The target was a BRCT domain-containing protein from Lactobacillales.

Target sequence: MKNEYVVFTGTLLSMTRQQAKALVYSLGGICQSTVTQKTTLLVSGISTIDLLTNDSCSEKRKEVENLIAKGYLISIINEKEFLNLANLKLNKLVNNSY

Starting antibody Fv, numbered sequentially along each chain: VH: EVQLVQSGAEVKKPGESLKISCKGSGYKFDDSTMGWVRQMPGKGLEWMGIIHLWENDIRYSPSFQGQVTISADKSITTAYLQWSSLKASDTAMYYCARVDRKKGMDYWGQGTLVTVSS VL: DIVMTQTPLSSPVTLGQPASISCRSSQSVQDGDGDNYLSWLQQRPGQPPRLLIYDGSTRFSGVPDRFSGSGAGTDFTLKISRVEAEDVGVYYCMQHFLLPYTFGGGTKVEIK

Co-folded model of the target and the binder:
């Protein structure tokens, strides 16, 4: 995940937020607590509190969508896509370790 | 070393389709962004669009939206630019370039000359 | 869209003399951390462009130190301290801050 600036929103089913951050850092990425002009990736999990109102999860998503509309290159992905990215990066490390 | 090798020059007639290629090597292709640039004869550079290869996130310049298709095949580390129906005004040099967030377009292909004449 | 304006359009220079190229953007290409998403490209006759300078002032690998960049935000300058015959070509500034990415119109450097 080199050169990726990652923001998480909502809850991941597969791991805790701290585990997800650790995985990003281990793969060369940077985690951010808020969306900024440097953000490249929003990982959208399920909001357990926001399923009824969707307030905090929709705020980060709306902010990213506004930045995309202004011309910032940011991707929005779900948990499965995040796990697939991490799996791809780990597989490349395995194949290059020899 | 990073290398971007493009397909050879093309001579086409208006209305024909075309797909040109850019093969990347010497870096992690799937983690990268590939851009396409047009240079009309005797003119400057025009950004056509990019593909973020990690998830096939494709973004076009408004001037080229609907005019071309950007795609890739990660299994052969190759990006593509294609037209369904060429026009004489598509006659130009076409470059691929790797896009780095900090450096911009840091490595460039050799170019593919496309000539469209009736 | 961010419009990139280069001056001059043409810069004929005597070998060994300096050249200076200006690039101005219609809005800032600098982010809140002070990073400038501005690069300079060189296109020699019959060749693809190559990267010279990024972040407004940082030389890319293998670029001679006679090339220097300066500026921030909206105003950037590329300088060649002593022009050599191999420096003939067209120079472009490029912003990669906001999509669509845009280029300056180019500056032709030639030996007079």
């Amino acid at each position: 995940m080199k050169n990726e600036y990652v923001v998480f929103t909502g809850t991941l089913l597969s791991m805790t937020r701290q585990q997800a951050k650790a995985l990003v850092y281990s793969l060369g990425g940077i985690c951010q607590s808020t969306v900024t002009q440097k953000t490249t990736l929003l990982v959208s999990g399920i909001s357990t509190i926001d399923l009824l109102t969707n307030d905090s999860c929709s705020e980060k998503r709306k902010e990213v969508e506004n930045l995309i509309a202004k011309g910032y290159l940011i991707s929005i992905i779900n948990e499965k896509e995040f796990l697939n990215l991490a799996n791809l990066k780990l597989n490349k490390l395995v194949n290059n370790s020899y | 070393e990073v290398q971007l090798v493009q397909s050879g020059a093309e001579v086409k007639k208006p209305g024909e389709s075309l797909k040109i290629s850019c093969k990347g090597s010497g870096y992690k292709f799937d983690d990268s962004t590939m851009g396409w640039v047009r240079q009309m004869p005797g003119k400057g550079l025009e950004w056509m669009g990019i593909i973020h290869l990690w998830e096939n996130d494709i973004r076009y310049s408004p001037s080229f939206q609907g005019q071309v298709t950007i795609s890739a095949d990660k299994s052969i580390t190759t990006a593509y630019l294609q037209w369904s129906s060429l026009k004489a005004s598509d006659t130009a040099m076409y470059y691929c370039a790797r896009v780095d967030r900090k450096k911009g377009m840091d490595y460039w292909g050799q170019g593919t000359l496309v000539t469209v004449s009736s | 869209d961010i419009v990139m304006t280069q001056t001059p359009l043409s810069s004929p220079v005597t070998l060994g003399q300096p050249a200076s190229i200006s690039c101005r953007s219609s809005q800032s290409v600098q982010d809140g951390d002070g990073d400038n998403y501005l690069s300079w490209l060189q296109q020699r006759p019959g060749q693809p462009p190559r990267l010279l300078i990024y972040d407004g002032s940082t030389r890319f690998s293998g670029v001679p130190d006679r090339f220097s960049g300066s500026g921030a935000g909206t105003d950037f300058t590329l300088k060649i301290s002593r022009v050599e015959a191999e420096d003939v070509g067209v120079y472009y500034c490029m912003q990669h801050f906001l999509l669509p990415y845009t280029f300056g119109g180019g500056t032709k450097v030639e030996i007079k």

All structures and binding effects described here were computed by a model, and none was measured.

Step 1 was VL L98V, and in the prediction this variant looked like a worse binder than the starting baseline. VL Leu98, in CDR-L3, had rested against target Gly71 and Tyr72. The shorter valine may have failed to reach that loop, but the variant could not be placed reliably enough to tell.

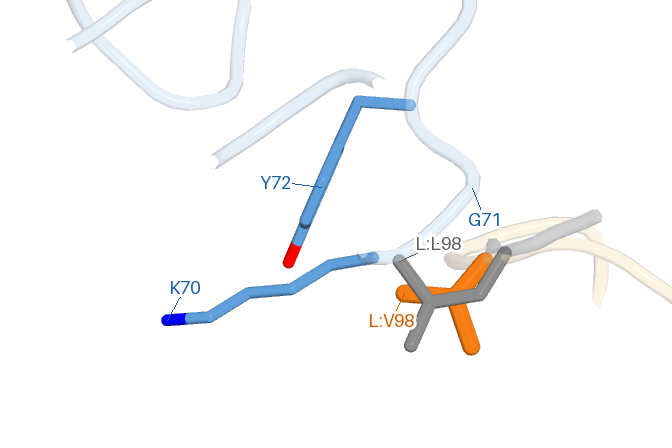
VL L98V beside target Lys70, Gly71 and Tyr72, with the old side chain in gray, the new one in orange and target residues in blue. These views use one predicted model apiece and draw its polar contacts as dashes; the description keeps to bonds found in a majority of the models.

In step 2, VL L99N appeared to compromise predicted binding severely. VL Leu99 had made a backbone-to-backbone hydrogen bond with target Gly71 and had lain against Gly71 and Leu73. No trustworthy pose emerged for the variant. Asparagine could in principle make the same backbone bond, so lost nonpolar contact was the likelier cause.

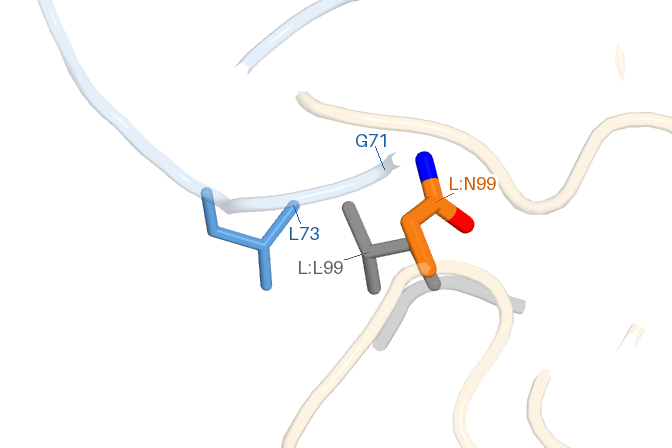
VL L99N with target Gly71 and Leu73.

Per the model, VH E55D in step 3 probably lowered affinity for the target. VH Glu55, in CDR-H2, had hydrogen-bonded to target Ser75. Aspartate kept the charge on a shorter side chain, perhaps burying it without a partner in reach, although the new geometry was too uncertain to confirm this.

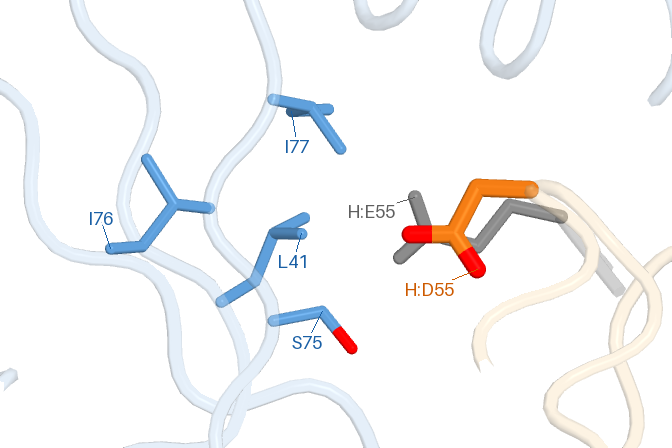
VH E55D near target Leu41, Ser75 and Ile77.

Checked VH K28D in silico for step 4; it looked like a major binder upgrade. VH Lys28, in CDR-H1, had only grazed target Lys92, whereas aspartate formed salt bridges with Lys89 and Lys92. Reversing the charge beside these helical lysines plausibly turned repulsion into attraction.

Nearby, VH Asp31 gained hydrogen bonds to the backbone of target Met1 and Lys2 and approached the like-charged Glu4, while losing its packing against Lys89 and its salt bridge to Lys92. The bond from VH Glu55 to target Ser75 also disappeared. This variant became the baseline.

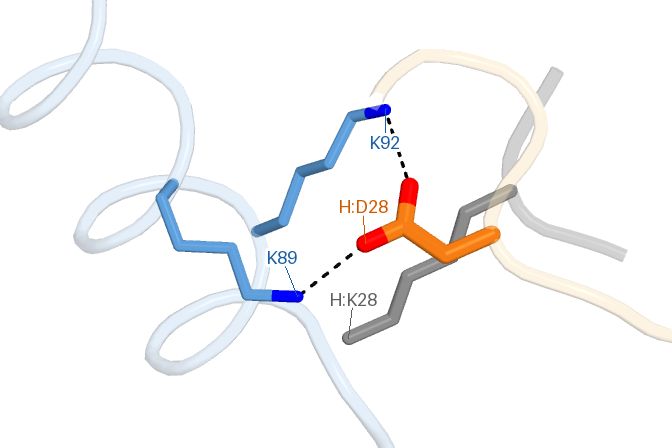
VH K28D with target Lys89 and Lys92.

In step 5, the sequence containing VH R59F/VL Y37W was predicted to bind far more loosely. VH Arg59 had leaned on target Leu73 and hydrogen-bonded to the backbone of Ile74, while VL Tyr37 had bonded to target Lys38. Phenylalanine offers no side-chain hydrogen-bond donor, and tryptophan lacks tyrosine's hydroxyl. Either loss could have mattered, but the substitutions came together and gave no dependable structure.

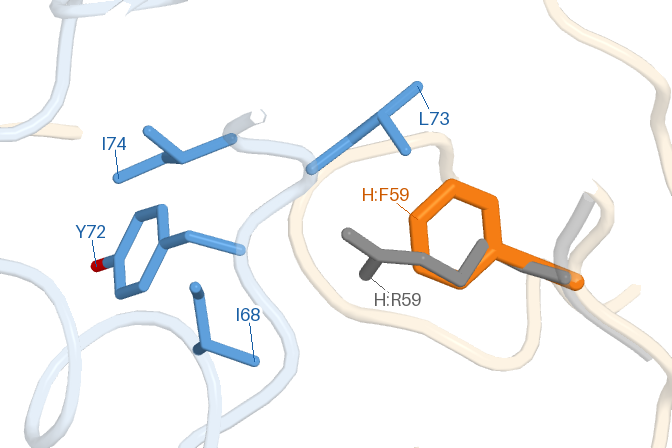
VH R59F near target Tyr72, Leu73 and Ile74.

The VL L98F variant of step 6 was modelled as a worse binder than the baseline. Phenylalanine kept leucine's contacts with target Gly71 and Tyr72, and new packing appeared between VH Arg101 and target Tyr5 and between VL Asp31 and target Gln37. The contacts did not explain the decline. Leucine had now outranked both a smaller and a larger hydrophobic residue.

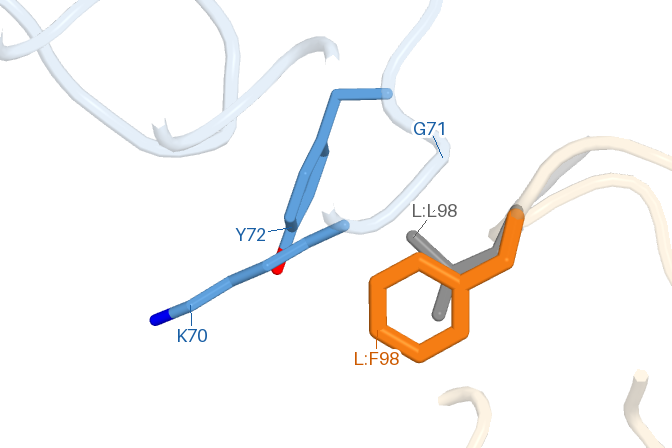
VL L98F beside target Lys70, Gly71 and Tyr72.

Per the computation, VH W54S in step 7 appeared to be neutral. VH Trp54, in CDR-H2, had covered target Met1, Leu41 and Leu85, while serine merely brushed Glu4 and Leu85. The large ring seemed to contribute less than its contacts suggested. The baseline kept tryptophan.

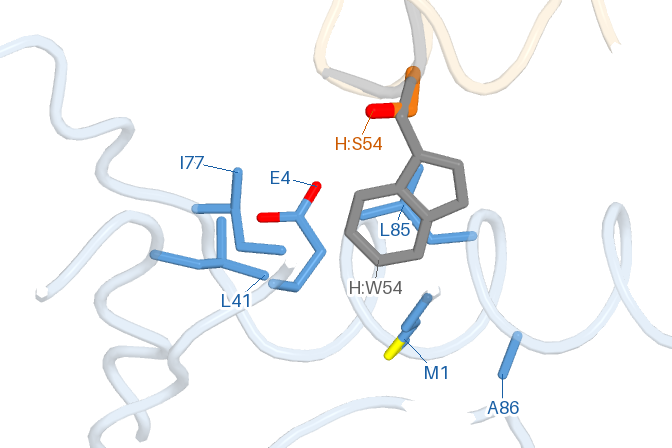
VH W54S among target Met1, Glu4, Leu41 and Leu85.

Step 8 was VL D31P, which by the model's estimate probably lowered affinity. VL Asp31, in CDR-L1, had formed a salt bridge with target Lys38, and proline made no lasting contact. VH Glu55 regained its bond to target Ser75, but VH Asp31 lost its bonds to the Met1 and Lys2 backbone, and VH Trp54 left Met1. The missing charge was a likely cause, though proline may also have distorted the loop.

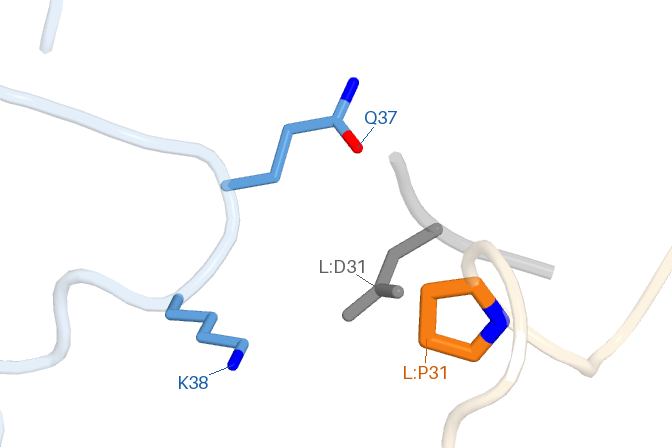
VL D31P with target Gln37 and Lys38.

Checked VL D35L/L99Y in silico for step 9; it looked like a steep downgrade. VL Asp35 had also paired with target Lys38, and VL Leu99 had fitted against target Gly71 and Leu73. The model settled on no clear arrangement for the variant. Removing the charge, crowding the loop with tyrosine, or both could have been responsible.

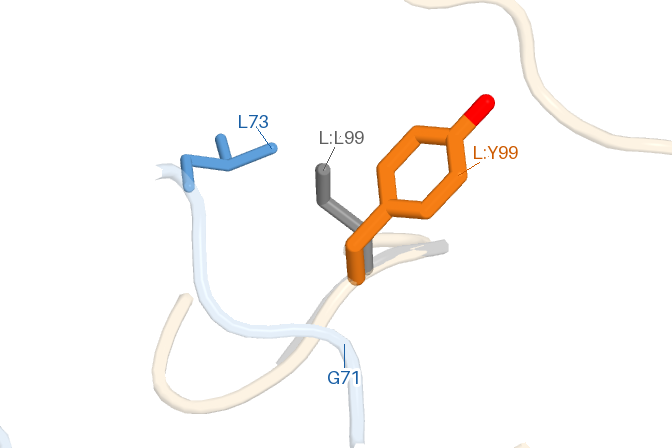
VL L99Y with target Gly71 and Leu73.

In step 10, the sequence containing VH D31K/VL F97L was computed to bind much more loosely. VH Asp31 had touched target Met1, bonded to the backbone of Met1 and Lys2, and paired with Lys89. Lysine gave these up and only skimmed target Leu85 and Leu88. VL Leu97 still met target Tyr72, as phenylalanine had. The contacts pointed toward the charge reversal beside a positive helix, but it was not tested alone.

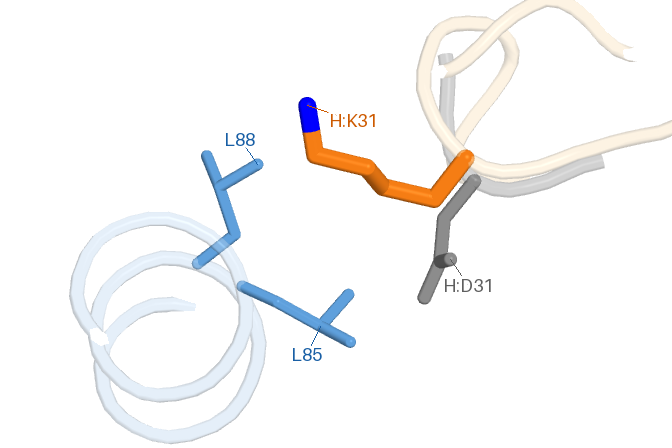
VH D31K near target Leu85 and Leu88, with the old binder laid onto the new pose.

The VH R101Y variant of step 11 looked like a far worse binder than the baseline in the model. VH Arg101, in CDR-H3, had lain along target Thr40 and hydrogen-bonded to the backbone of Leu73. A rigid, neutral ring may have been unable to replace arginine's flexible reach and polar tip, but its placement remained unresolved.

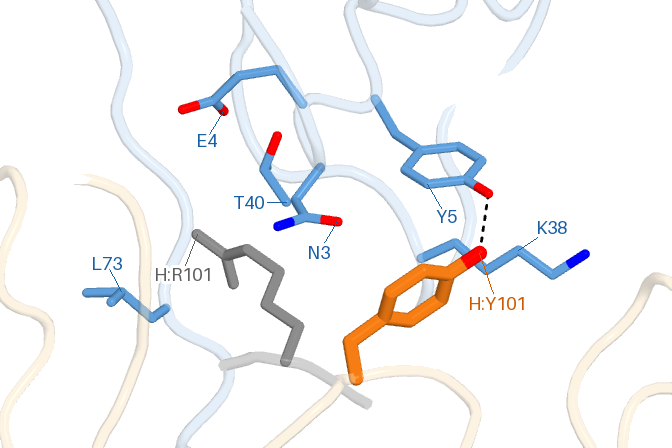
VH R101Y near target Tyr5, Lys38, Thr40 and Leu73.

In step 12, VH E55V appeared to boost predicted binding. In this baseline, VH Glu55 had sat against target Leu41 and Ser75, close to the negative Glu4. Valine nestled against Ser75 and Ile77. It probably relieved repulsion and better suited this partly hydrophobic strand surface, consistent with the poor showing of the still acidic E55D. The substitution joined VH K28D in the baseline.

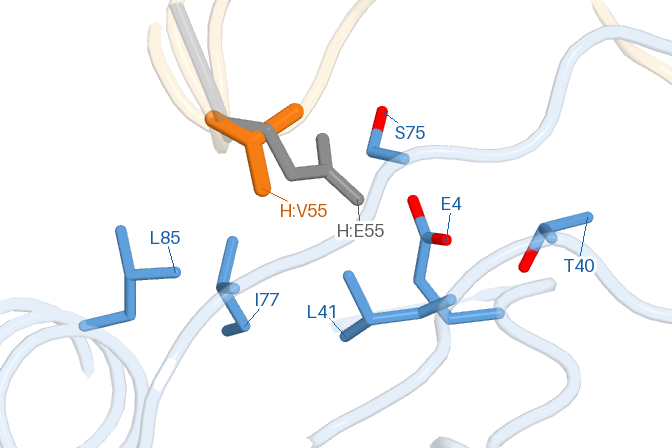
VH E55V among target Glu4, Leu41, Ser75 and Ile77.

Per the model, VH D100E in step 13 probably did not alter affinity. VH Asp100, in CDR-H3, had hardly reached target Asn3. The longer glutamate hydrogen-bonded to it, and VH Asp57 gained packing against target Ser75. The new bond may have done little more than replace bonds to water. The substitution was not kept.

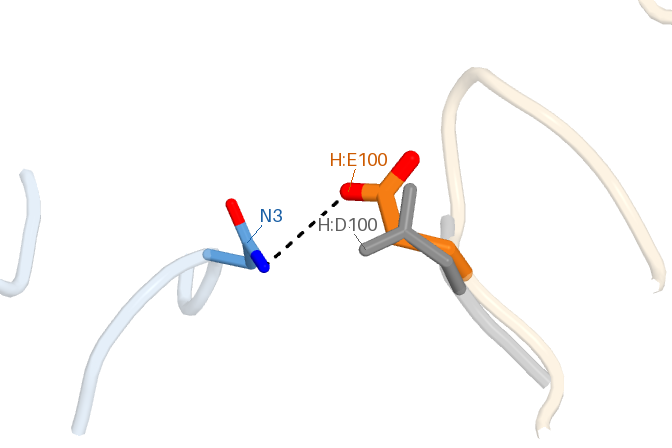
VH D100E with target Asn3.

Checked VH W54S/VL G32D in silico for step 14; it looked like an upgrade. VH Ser54 exchanged tryptophan's contacts with target Met1, Leu85 and Lys89 for a hydrogen bond to Glu4. VL Asp32 preserved glycine's backbone hydrogen bond to target Gln37 and added packing against it.

Elsewhere, VH His52 bonded to target Ser75, VH Asp57 pressed against that serine, VH Val55 traded it for target Leu41, and VH Arg101 left target Thr40. W54S alone had been neutral, which hinted at a role for G32D, but the baseline had since changed at the neighboring position, so neither could take sole credit. Both were carried forward.

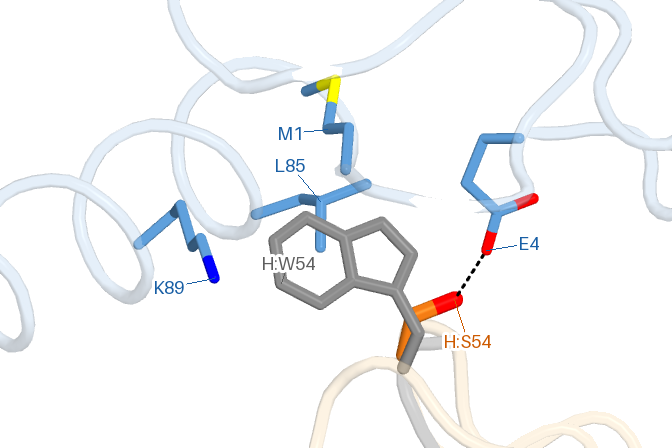
VH W54S with target Met1, Glu4, Leu85 and Lys89.

In step 15, the sequence containing VH D30S/H52T was predicted to bind with about unchanged tightness. VH Ser30 replaced aspartate's salt bridge and packing at target Lys92 with a hydrogen bond. VH Thr52 lost histidine's bonds to target Glu4 and Ser75 and scarcely met Leu73. Contacts from VH Ser54, Val55 and Arg101 to target Glu4, Leu41 and Tyr5, respectively, also dropped out. These losses left the neutral result unexplained, and the baseline stayed.

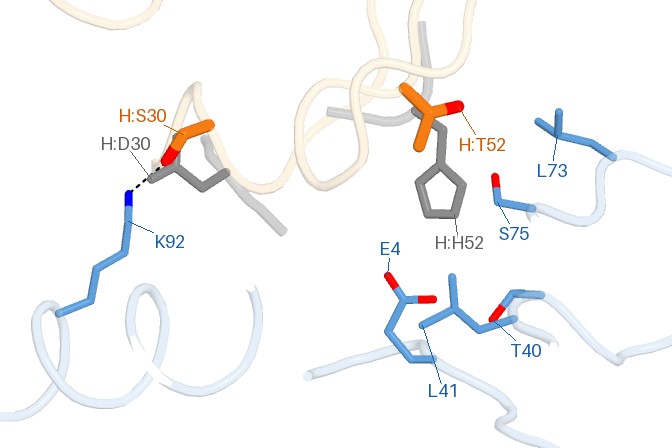
VH D30S/H52T with target Glu4, Leu73, Ser75 and Lys92.

The best design of the series carried VH K28D/W54S/E55V and VL G32D. It was predicted to bind far better than the start, with a confidently modelled interface.

Final sequence: VH: EVQLVQSGAEVKKPGESLKISCKGSGYDFDDSTMGWVRQMPGKGLEWMGIIHLSVNDIRYSPSFQGQVTISADKSITTAYLQWSSLKASDTAMYYCARVDRKKGMDYWGQGTLVTVSS VL: DIVMTQTPLSSPVTLGQPASISCRSSQSVQDDDGDNYLSWLQQRPGQPPRLLIYDGSTRFSGVPDRFSGSGAGTDFTLKISRVEAEDVGVYYCMQHFLLPYTFGGGTKVEIK

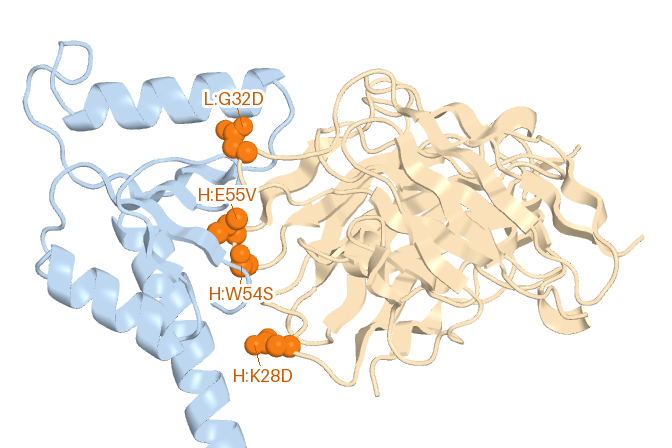
The whole final complex, with the target in pale blue, the binder in pale orange and side chains that differ from the start as orange spheres.

Overall, the predictions favored acidic side chains facing the target's lysines: VH Asp28, Asp30 and Asp31 at Lys89 and Lys92, and VL Asp31, Asp33 and Asp35 around Lys38, with VL Asp32 against the adjacent Gln37. VH Asp28 gave the clearest gain. Along target Gly71 to Ile74, the preferred design used nonpolar contacts from VL Phe97, Leu98 and Leu99 and VH Ile50, with VH Arg59 bonding to the backbone. The predictions also favored arginine at VH 101 and a small hydrophobic residue at VH 55, facing target Leu41 and Ile77. VH 54 needed no large ring, and VH 30, 52 and 100 tolerated the polar replacements tried.

They disfavored lysine opposite the positive helix, an acid at VH 55, proline at VL 31, tyrosine at VH 101, and the tested changes in size or polarity of the CDR-L3 leucines. Added contacts alone did not guarantee better predicted binding.